# Editing a nanobody against a winged helix-turn-helix regulator

The starting design was a nanobody of 124 residues, modelled against a bacterial winged helix-turn-helix transcriptional regulator. All structures and binding outcomes here are predictions, with no experimental measurement behind them.

Target sequence: MPDGPPTWHFLSNHAHVLISIAVDPDLTVRELAQHIGITERAVIRIIGELDEGGFLERTREGRRNHYEVHLDRPLRHPVEAHCTVGDLVQMHLKEEMAGQEG

Starting nanobody: QVQLVESGGGLVQAGGSLRLSCAASRRSESIYVMAWFRQAPGKEREFVAKIVFVLSITTYGDSVKGRFTISRDNAEYLVYLQMDSLKPEDTAVYYCAASTEIGRGRRAENYDYWGQGTQVTVSS

Predicted complex (target, then binder):
Amino acid sequence: MPDGPPTWHFLSNHAHVLISIAVDPDLTVRELAQHIGITERAVIRIIGELDEGGFLERTREGRRNHYEVHLDRPLRHPVEAHCTVGDLVQMHLKEEMAGQEG
Amino acid sequence: QVQLVESGGGLVQAGGSLRLSCAASRRSESIYVMAWFRQAPGKEREFVAKIVFVLSITTYGDSVKGRFTISRDNAEYLVYLQMDSLKPEDTAVYYCAASTEIGRGRRAENYDYWGQGTQVTVSS
């Protein structure tokens, strides 16, 4: 089909994973993969890179990973390093608040 | 403040279906997630399902996955719990819960507002 999904997105899959975990920390690797539209292997790699970079912490609770997202961390690219992970997450929340109570 | 009202509880035979509704009123604050919990006599409150509105992400407790479906009506803060293939062990008081903060998981302590509960009884 010539009119398939977009060939590019404004945000990277790292951002998609980080935002999704910040909004819902109970998501499994499989659920993240299905939600974002990438492979489970890619999700595992991205979480590892985010953990190594200090953007989230992963701990084990029984059979489940538990994630803590560091909202106060600056974004990595110099163009946006004045913004934090929290600012990135907040982008997704603004329309919900504006649409209900004005 | 947010006020939650559940409806749709009742008596149903095993193998049957039931649909619960939860309506949020007094929408002075944005709601980011709504959830269902249940509590059977003598047991602790158990997570059943949640829906995160911003991303439309649904999550289910292990004991109900594949049988229950949570959904919402975007025109109003109205959430449904479709319960199929009901078993006697699903008998409980079902509570609707909501949070005005993101990042809220499966624990009851993460929810700011609660309904009064609606009884679901599944006979064998």
């Amino acid at each position: 089909m010539p009119d398939g999904p977009p060939t590019w997105h404004f945000l990277s899959n790292h951002a998609h994973v980080l935002i999704s975990i910040a909004v819902d920390p109970d998501l499994t690797v499989r659920e993240l993969a299905q939600h974002i539209g990438i492979t489970e292997r890619a999700v595992i790699r991205i979480i590892g890179e985010l953990d190594e970079g200090g953007f989230l912490e992963r701990t084990r609770e029984g059979r489940r990973n538990h994630y803590e997202v560091h909202l106060d961390r600056p974004l990595r690219h110099p163009v946006e390093a004045h913004c934090t992970v929290g600012d990135l997450v907040q982008m997704h929340l603004k329309e919900e608040m504006a649409g209900q109570e004005g | 403040q947010v006020q939650l009202v559940e409806s749709g509880g009742g008596l149903v035979q095993a193998g049957g279906s039931l649909r619960l509704s939860c309506a949020a009123s007094r929408r002075s604050e944005s709601i980011y997630v709504m959830a269902w919990f249940r509590q059977a006599p003598g047991k602790e409150r158990e997570f059943v399902a949640k829906i995160v509105f911003v991303l439309s992400i649904t999550t289910y407790g292990d004991s109900v996955k594949g049988r229950f479906t949570i959904s919402r009506d975007n025109a109003e803060y109205l959430v449904y719990l479709q319960m199929d293939s009901l078993k006697p062990e699903d008998t409980a008081v079902y509570y609707c819960a909501a949070s005005t903060e993101i990042g809220r998981g499966r624990r009851a302590e993460n929810y700011d507002y609660w309904g009064q509960g609606t009884q679901v009884t599944v006979s064998s």

Residues are numbered sequentially along each chain, not by an antibody scheme, and every edit is to the nanobody.

The binder met the target with all its binding loops, CDR1, CDR2 and CDR3. Its Tyr32, Val52, Val54 and Ile102 gathered around a hydrophobic patch formed by target Val23 and Leu93, while its Gly103 made a backbone-to-backbone hydrogen bond with that valine. Nearby, binder Lys50 formed salt bridges with Asp24 and Asp26 in an acidic target loop, and binder Ile57 rested against target Leu27 and His35.

## Step 1: Val52Ile and Ile102Leu

With Val52Ile in CDR2 and Ile102Leu in CDR3, predicted affinity fell, and the starting design remained the running best. Val52 had lain against target Val23 and Asp24, and Ile102 against target Val23 and Leu93. The variant could not be placed reliably. Both edits preserved hydrophobicity, which suggested that shape mattered at one or both sites.

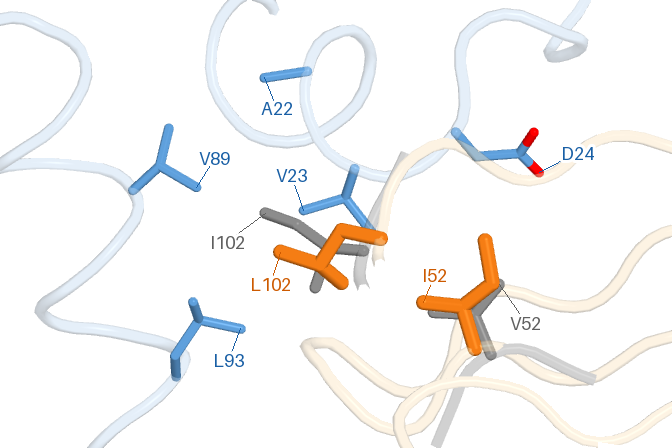
Ile102Leu and Val52Ile, with old side chains in gray, new ones in orange and target residues, including Val23, Asp24 and Leu93, in blue. Here and below, any dashes link polar atoms that lie close in one sampled model; the text follows the consensus of the predictions, so the two can differ.

## Step 2: Leu55Gly, Ser56Asp, Thr58Ile and Ala108Leu

Leu55Gly, Ser56Asp and Thr58Ile in CDR2, with Ala108Leu in CDR3, came out far behind in the prediction and were discarded. Leu55 had only grazed target Ser20, His35 and His92, and the other edited residues had no consistent partner. No dependable binding geometry emerged, and these sparse contacts did not explain the loss.

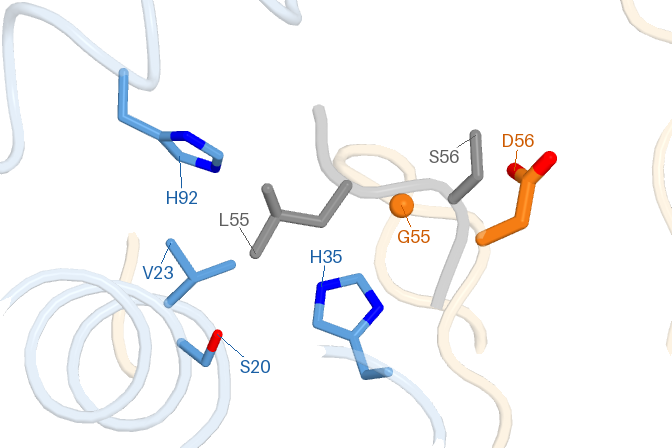
Leu55Gly and Ser56Asp with target Ser20, Val23, His35 and His92.

## Step 3: Ser28His

Ser28His in CDR1 left predicted affinity about unchanged and was not kept. Ser28 had made a backbone hydrogen bond with target Glu101, whereas histidine found no lasting contact. The binder shifted, its Tyr32 and Tyr77 losing contacts with target Glu96 and its Thr59 losing a hydrogen bond to target Asp24. These interactions seemed dispensable in this design.

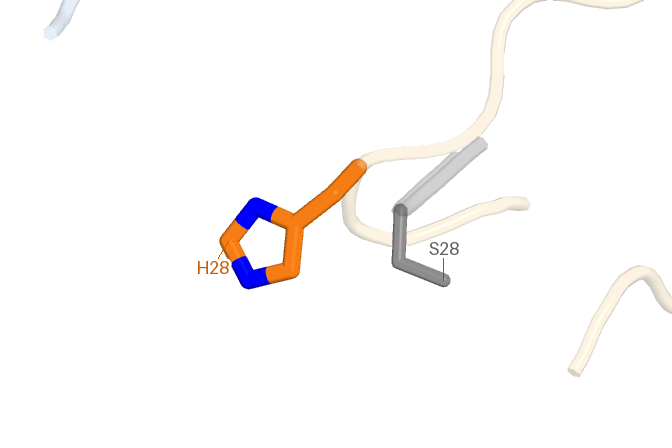
Ser28His, with the old binder laid onto the new pose and no target residue near enough to draw.

## Step 4: Ser30Ile

Ser30Ile in CDR1 was computed to be favorable and entered the running best. Serine had rested on target Met97, while isoleucine lay against target Gln100, further along the helix. Binder Ile31 gained a backbone hydrogen bond to that glutamine, and binder Val54 settled onto target Val23. The larger side chain may have seated the loop better, outweighing the hydrogen bonds lost from binder Thr59 and Tyr77.

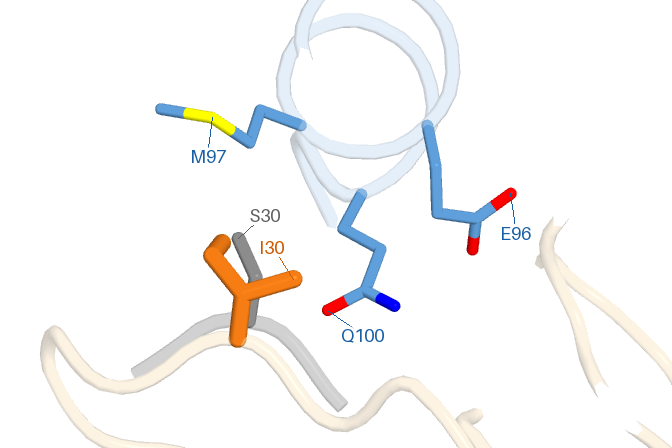
Ser30Ile beside target Glu96, Met97 and Gln100.

## Step 5: Arg26Lys, Leu55Tyr, Thr59His and Gly105Glu

Predicted affinity rose with Arg26Lys, Leu55Tyr, Thr59His and Gly105Glu, and all were carried forward. In CDR2, Tyr55 lay against target Val23, His35 and His92, while His59 hydrogen-bonded to target Asp24 and covered Asp26 and Leu27 as well. In CDR3, Glu105 reached target Pro25 and Asp26 and hydrogen-bonded to target His66.

The previous residues at these sites had only skimmed the surface, so fuller contact plausibly drove the gain, though no edit was isolated. There were apparent costs: Glu105 brought its negative charge near target Asp26, and Lys26 in CDR1 lacked the arginine's hydrogen bond to the backbone of target Gln100.

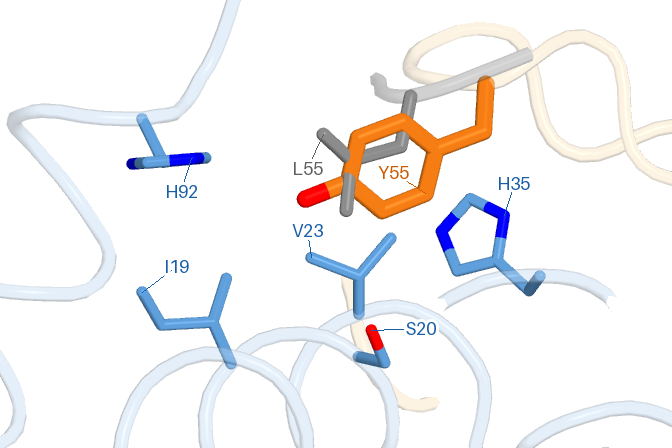
Leu55Tyr with target Ile19, Ser20, Val23, His35 and His92.

## Step 6: Tyr32His and Gly103Glu

The predicted effect of Tyr32His in CDR1 with Gly103Glu in CDR3 was strongly negative, so both were dropped. Tyr32 had leaned on target Leu93, and Gly103 had bonded backbone to backbone with target Ala22 and Val23. The variant's position was uncertain. Such a close backbone approach may leave no room for glutamate, although the histidine could also have contributed.

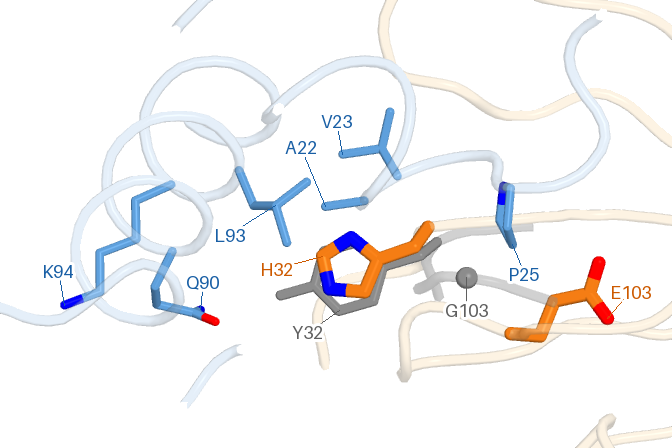
Gly103Glu and Tyr32His near target Ala22, Val23 and Leu93.

## Step 7: Arg27Ser

Arg27Ser came out about level in the prediction, and the running best stood. Neither residue engaged the target consistently from this CDR1 position, so removing the long, positive side chain apparently cost little.

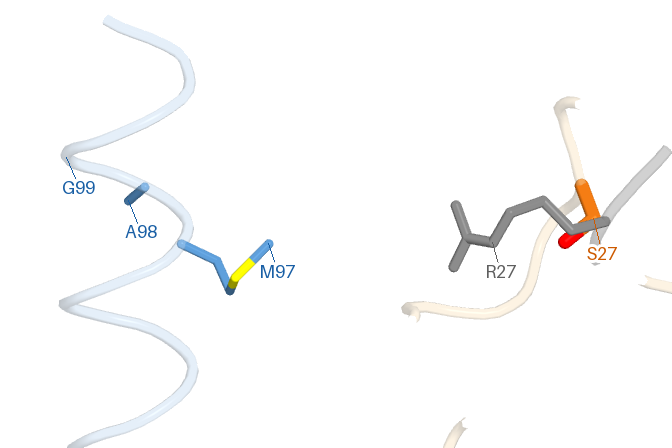
Arg27Ser with target Met97, Ala98 and Gly99.

## Step 8: Tyr32Leu

Tyr32Leu was computed to be roughly neutral and was not adopted. Tyrosine had rested on target Leu93, whereas leucine only brushed target Leu93 and Glu96. The aromatic ring thus seemed inessential here. That cast more suspicion on Gly103Glu in step 6, although leucine is an imperfect guide to how histidine would behave.

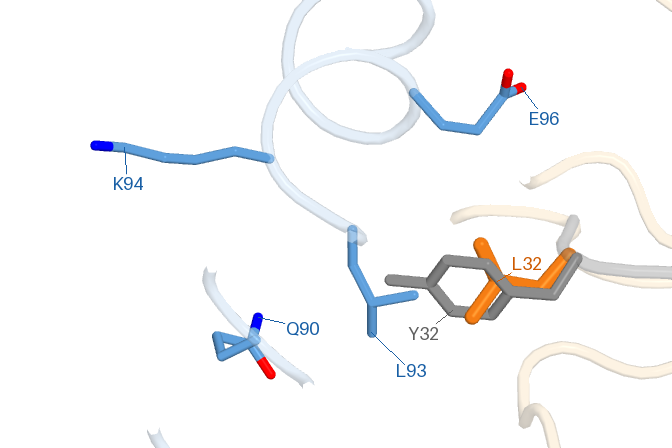
Tyr32Leu beside target Gln90, Leu93, Lys94 and Glu96.

## Step 9: Arg27Tyr

Predicted affinity hardly moved with Arg27Tyr, so arginine stayed. Like the serine before it, tyrosine found no stable partner on the target. A large ring probably offers little where it has no surface to lie against.

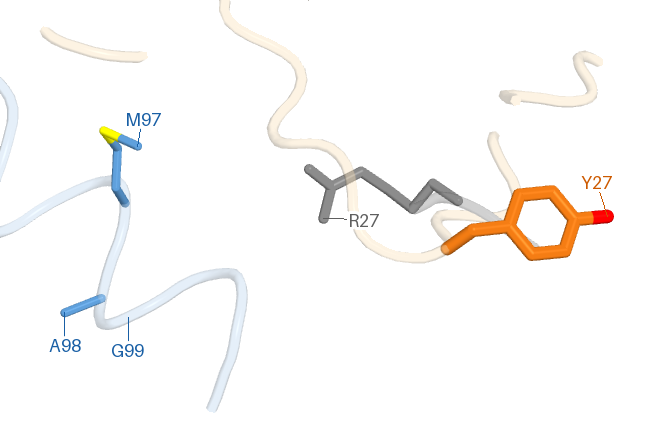
Arg27Tyr with target Met97, Ala98 and Gly99.

## Step 10: Ser28Thr and Ile57Tyr

Ser28Thr in CDR1 and Ile57Tyr in CDR2 came out ahead in the prediction and joined the running best. Ile57 had rested on target Leu27. Tyrosine kept that contact, extended to target Asp24 and His35, and hydrogen-bonded to the histidine. Binder Arg107 also gained a salt bridge with target Glu61.

A ring tipped with a hydroxyl suits a mixed polar and nonpolar surface. Since position 28 remained unengaged, Tyr57 was the likelier contributor, but the edits were not separated.

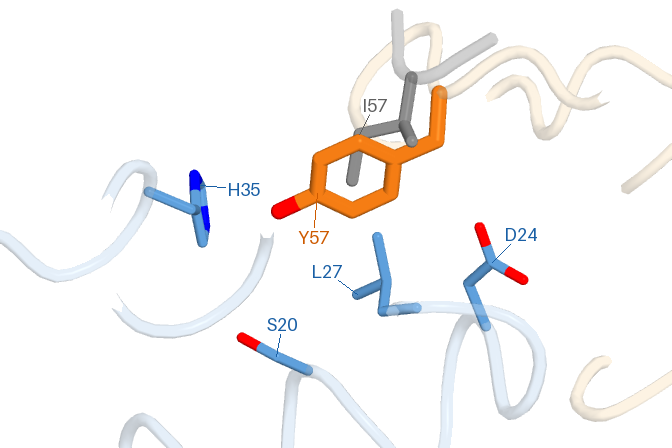
Ile57Tyr among target Ser20, Asp24, Leu27 and His35.

## Step 11: Arg106Leu

Arg106Leu in CDR3 was computed to be unfavorable and was set aside. Arginine had formed a salt bridge with target Asp26 while lying against the like-charged target Arg64. Leucine still touched the aspartate but could not pair with its charge, and binder Glu105 lost contact with target Pro25. The arginine's interactions were apparently worth more than any repulsion they brought.

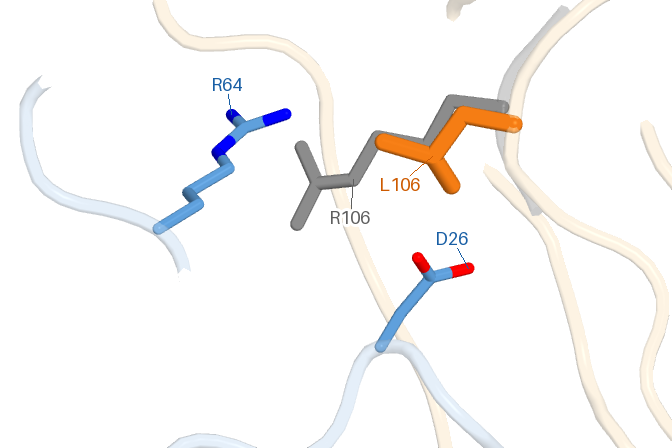
Arg106Leu beside target Asp26 and Arg64.

## Step 12: Ile102Thr and Arg106Ser

With Ile102Thr and Arg106Ser, predicted affinity fell steeply, and neither was retained. Ile102 had sat against target Val23 and Leu93, which the smaller, polar threonine scarcely reached. Ser106 replaced the salt bridge to target Asp26 with hydrogen bonding. CDR3 had given up both hydrophobic contact and charge pairing, and either loss could have mattered.

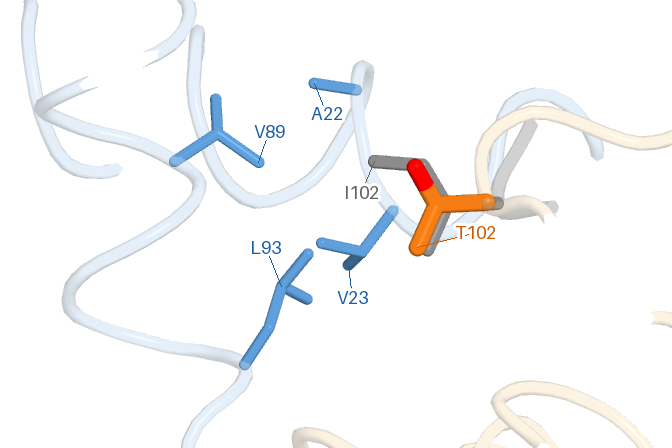
Ile102Thr with target Ala22, Val23, Val89 and Leu93.

## Step 13: Val33Ile and Tyr55Gly

The predicted effect of Val33Ile in CDR1 with Tyr55Gly in CDR2 was positive, giving a new running best. Tyr55 had lain on target His35 and hydrogen-bonded to target His92, and glycine did neither. Position 33 had no regular target contact before or after.

The contacts therefore did not explain the gain, though a change in loop shape was one possibility. The result did suggest that the tyrosine introduced in step 5 was dispensable.

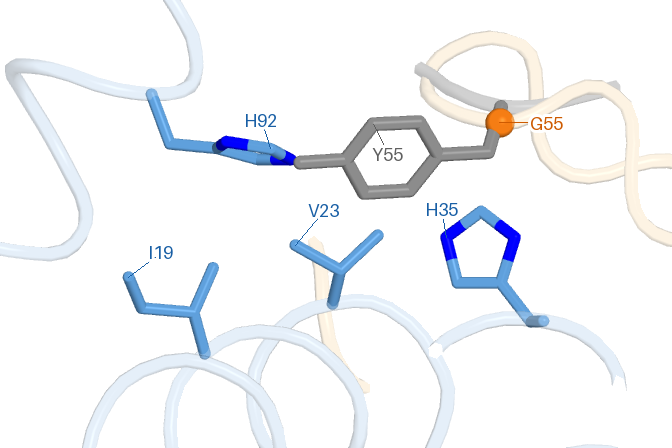
Tyr55Gly with target Ile19, Val23, His35 and His92.

## Step 14: Arg27Ile, Tyr32Leu, Phe53Tyr and Ile102Tyr

Together, Arg27Ile, Tyr32Leu, Phe53Tyr and Ile102Tyr were computed to be highly unfavorable and were rejected. Tyr102 kept contact with target Val23 and Leu93 and added Ala22, Leu71 and Val89, but binder Gly103 lost its backbone bond to target Ala22. Leu32 gave up most of the tyrosine's contact, which by now spanned target Leu93, Glu96 and Met97. Position 53 stayed on target Glu96, and Ile27 had no settled partner.

The bulky ring at 102 may have displaced the neighboring backbone, although the other edits could have shared the blame.

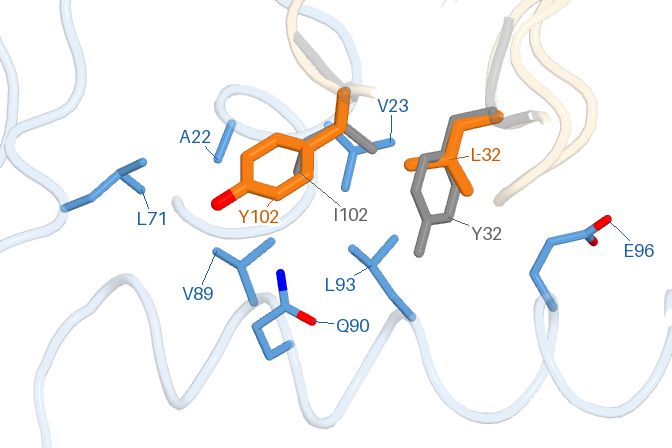
Ile102Tyr and Tyr32Leu among target Ala22, Val23, Leu71, Val89, Leu93 and Glu96.

## Step 15: Tyr57Glu

Tyr57Glu came out far behind in the prediction, so tyrosine remained. Its ring had covered target Asp24, Leu27 and His35, and the variant had no reliable placement. Glutamate probably both removed that broad contact and put negative charge beside the target's acidic loop. As a lone edit, it tied the loss directly to position 57.

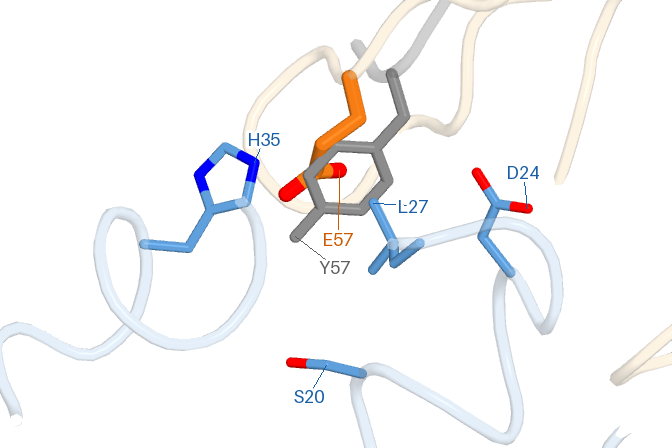
Tyr57Glu with target Ser20, Asp24, Leu27 and His35.

## Step 16: Val52Ala and Phe53Val

After Val52Ala and Phe53Val in CDR2, predicted affinity fell sharply, leaving the running best as it was. Val52 had rested against target Asp24 and Phe53 against target Glu96. The variant could not be positioned with confidence. Shrinking adjacent hydrophobic side chains may have left gaps at the interface or loosened the loop itself.

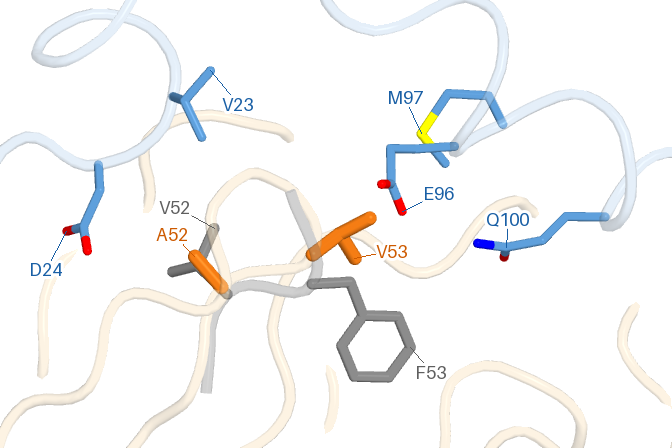
Phe53Val and Val52Ala near target Val23, Asp24, Glu96 and Gln100.

## Step 17: Arg27Pro, Glu29Tyr, Phe53Gln and Glu105Asp

Arg27Pro, Glu29Tyr, Phe53Gln and Glu105Asp had a large negative predicted effect and were not carried forward. Positions 27 and 29 remained peripheral. Gln53 only grazed target Glu96, and the shorter Asp105 lost the hydrogen bond to target His66. Binder Ile31 and Tyr77 also lost contacts with target Gln100, and Arg72 in the binder's framework lost a salt bridge to target Glu96. Reduced reach or a proline-constrained CDR1 might have contributed, but no single cause could be assigned.

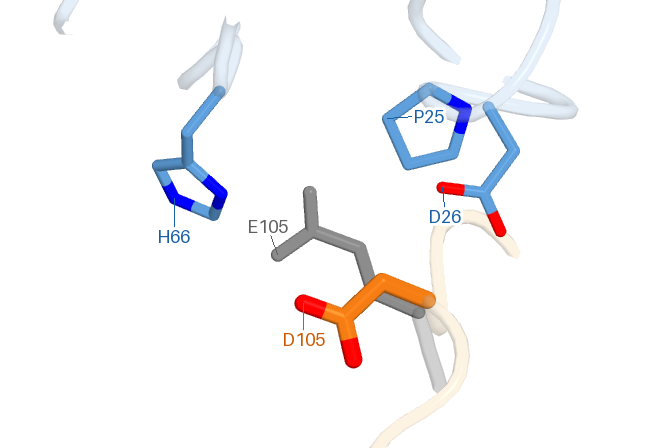
Glu105Asp beside target Pro25, Asp26 and His66.

## Step 18: Tyr32Lys, Val54Ile, Tyr57Leu and Glu105Met

The combination of Tyr32Lys, Val54Ile, Tyr57Leu and Glu105Met was computed to be very unfavorable and was discarded. Lys32 merely skimmed target Leu93, Leu57 no longer reached target His35, and Met105 lacked the hydrogen bond to target His66. Ile54 exchanged target Val23 for His92 and made a backbone hydrogen bond to target Glu96, which lost its contacts with binder Phe53 and Arg72. Several losses across the interface may have added up.

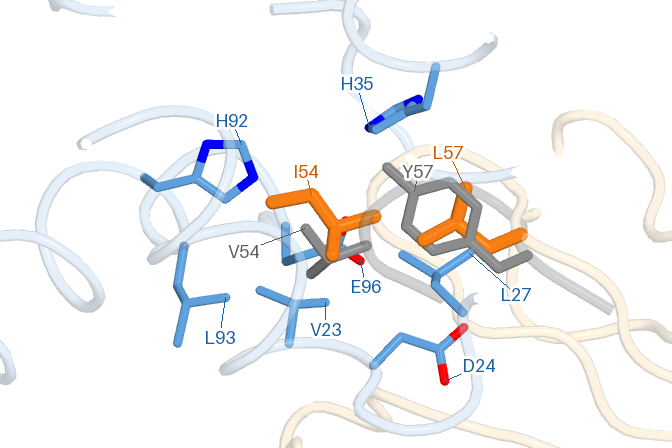
Val54Ile and Tyr57Leu with target Val23, Asp24, Leu27, His35, His92, Leu93 and Glu96.

## Step 19: Glu29Leu, Lys50Asn, Val54Asp and Gly103Ala

Glu29Leu, Lys50Asn, Val54Asp and Gly103Ala came out far behind the running best in the prediction and were dropped. No trustworthy complex emerged, so only the old contacts offered clues. Lys50 had paired with target Asp24 and Asp26, Val54 had lain among target Val23, Leu93 and Glu96, and Gly103 had bonded to the target backbone. Glu29 had been marginal. Removing the positive charge, placing an acid on the hydrophobic patch or crowding the backbone could each have been costly.

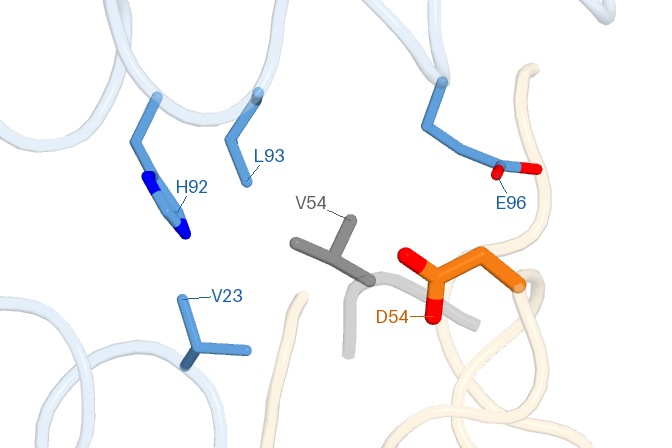
Val54Asp, with the variant laid onto the earlier design's pose, near target Val23, His92, Leu93 and Glu96.

## The resulting design

The best design overall was the one from step 13. Relative to the start, it carried Arg26Lys, Ser28Thr, Ser30Ile, Val33Ile, Leu55Gly, Ile57Tyr, Thr59His and Gly105Glu. It came out far ahead of the starting design in the prediction, and its interface was modelled with moderate confidence.

Final nanobody: QVQLVESGGGLVQAGGSLRLSCAASKRTEIIYIMAWFRQAPGKEREFVAKIVFVGSYTHYGDSVKGRFTISRDNAEYLVYLQMDSLKPEDTAVYYCAASTEIGRERRAENYDYWGQGTQVTVSS

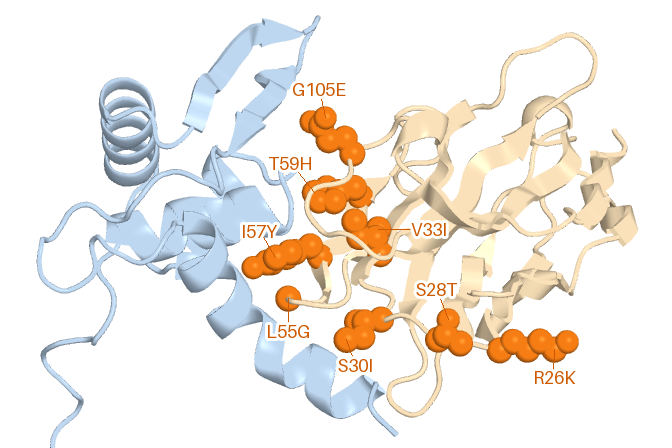
The whole final complex, with the target in pale blue, the binder in pale orange and side chains that differ from the start as orange spheres.

## What this target wants from a binder

At target Val23 and Leu93, the predictions favored compact hydrophobic side chains, supplied by binder Val54 and Ile102, with Gly103 allowing the backbones to meet. Binder Val52 and Phe53 added contact with target Asp24 and Glu96, respectively. Every variant altering these positions fell behind, though always with several edits at once.

Around the target's acidic loop, the predictions favored positive charge from binder Lys50 and Arg106, and rings able to hydrogen-bond, as in binder Tyr57 and His59. Single edits supported Tyr57 and Arg106 most directly. The case for binder Glu105, long enough to reach target His66, rested on combined edits. At the target's last helix, binder Ile30 against target Gln100 was favored on its own.

Binder positions 27 and 28 tolerated the single replacements tried, and position 55 needed no side chain in the best design. The predictions argued against an acid at 57 or loss of the positive charge at 106. Less directly, they warned against shrinking 52 and 53, charging 54, reshaping 102 or adding a side chain at 103.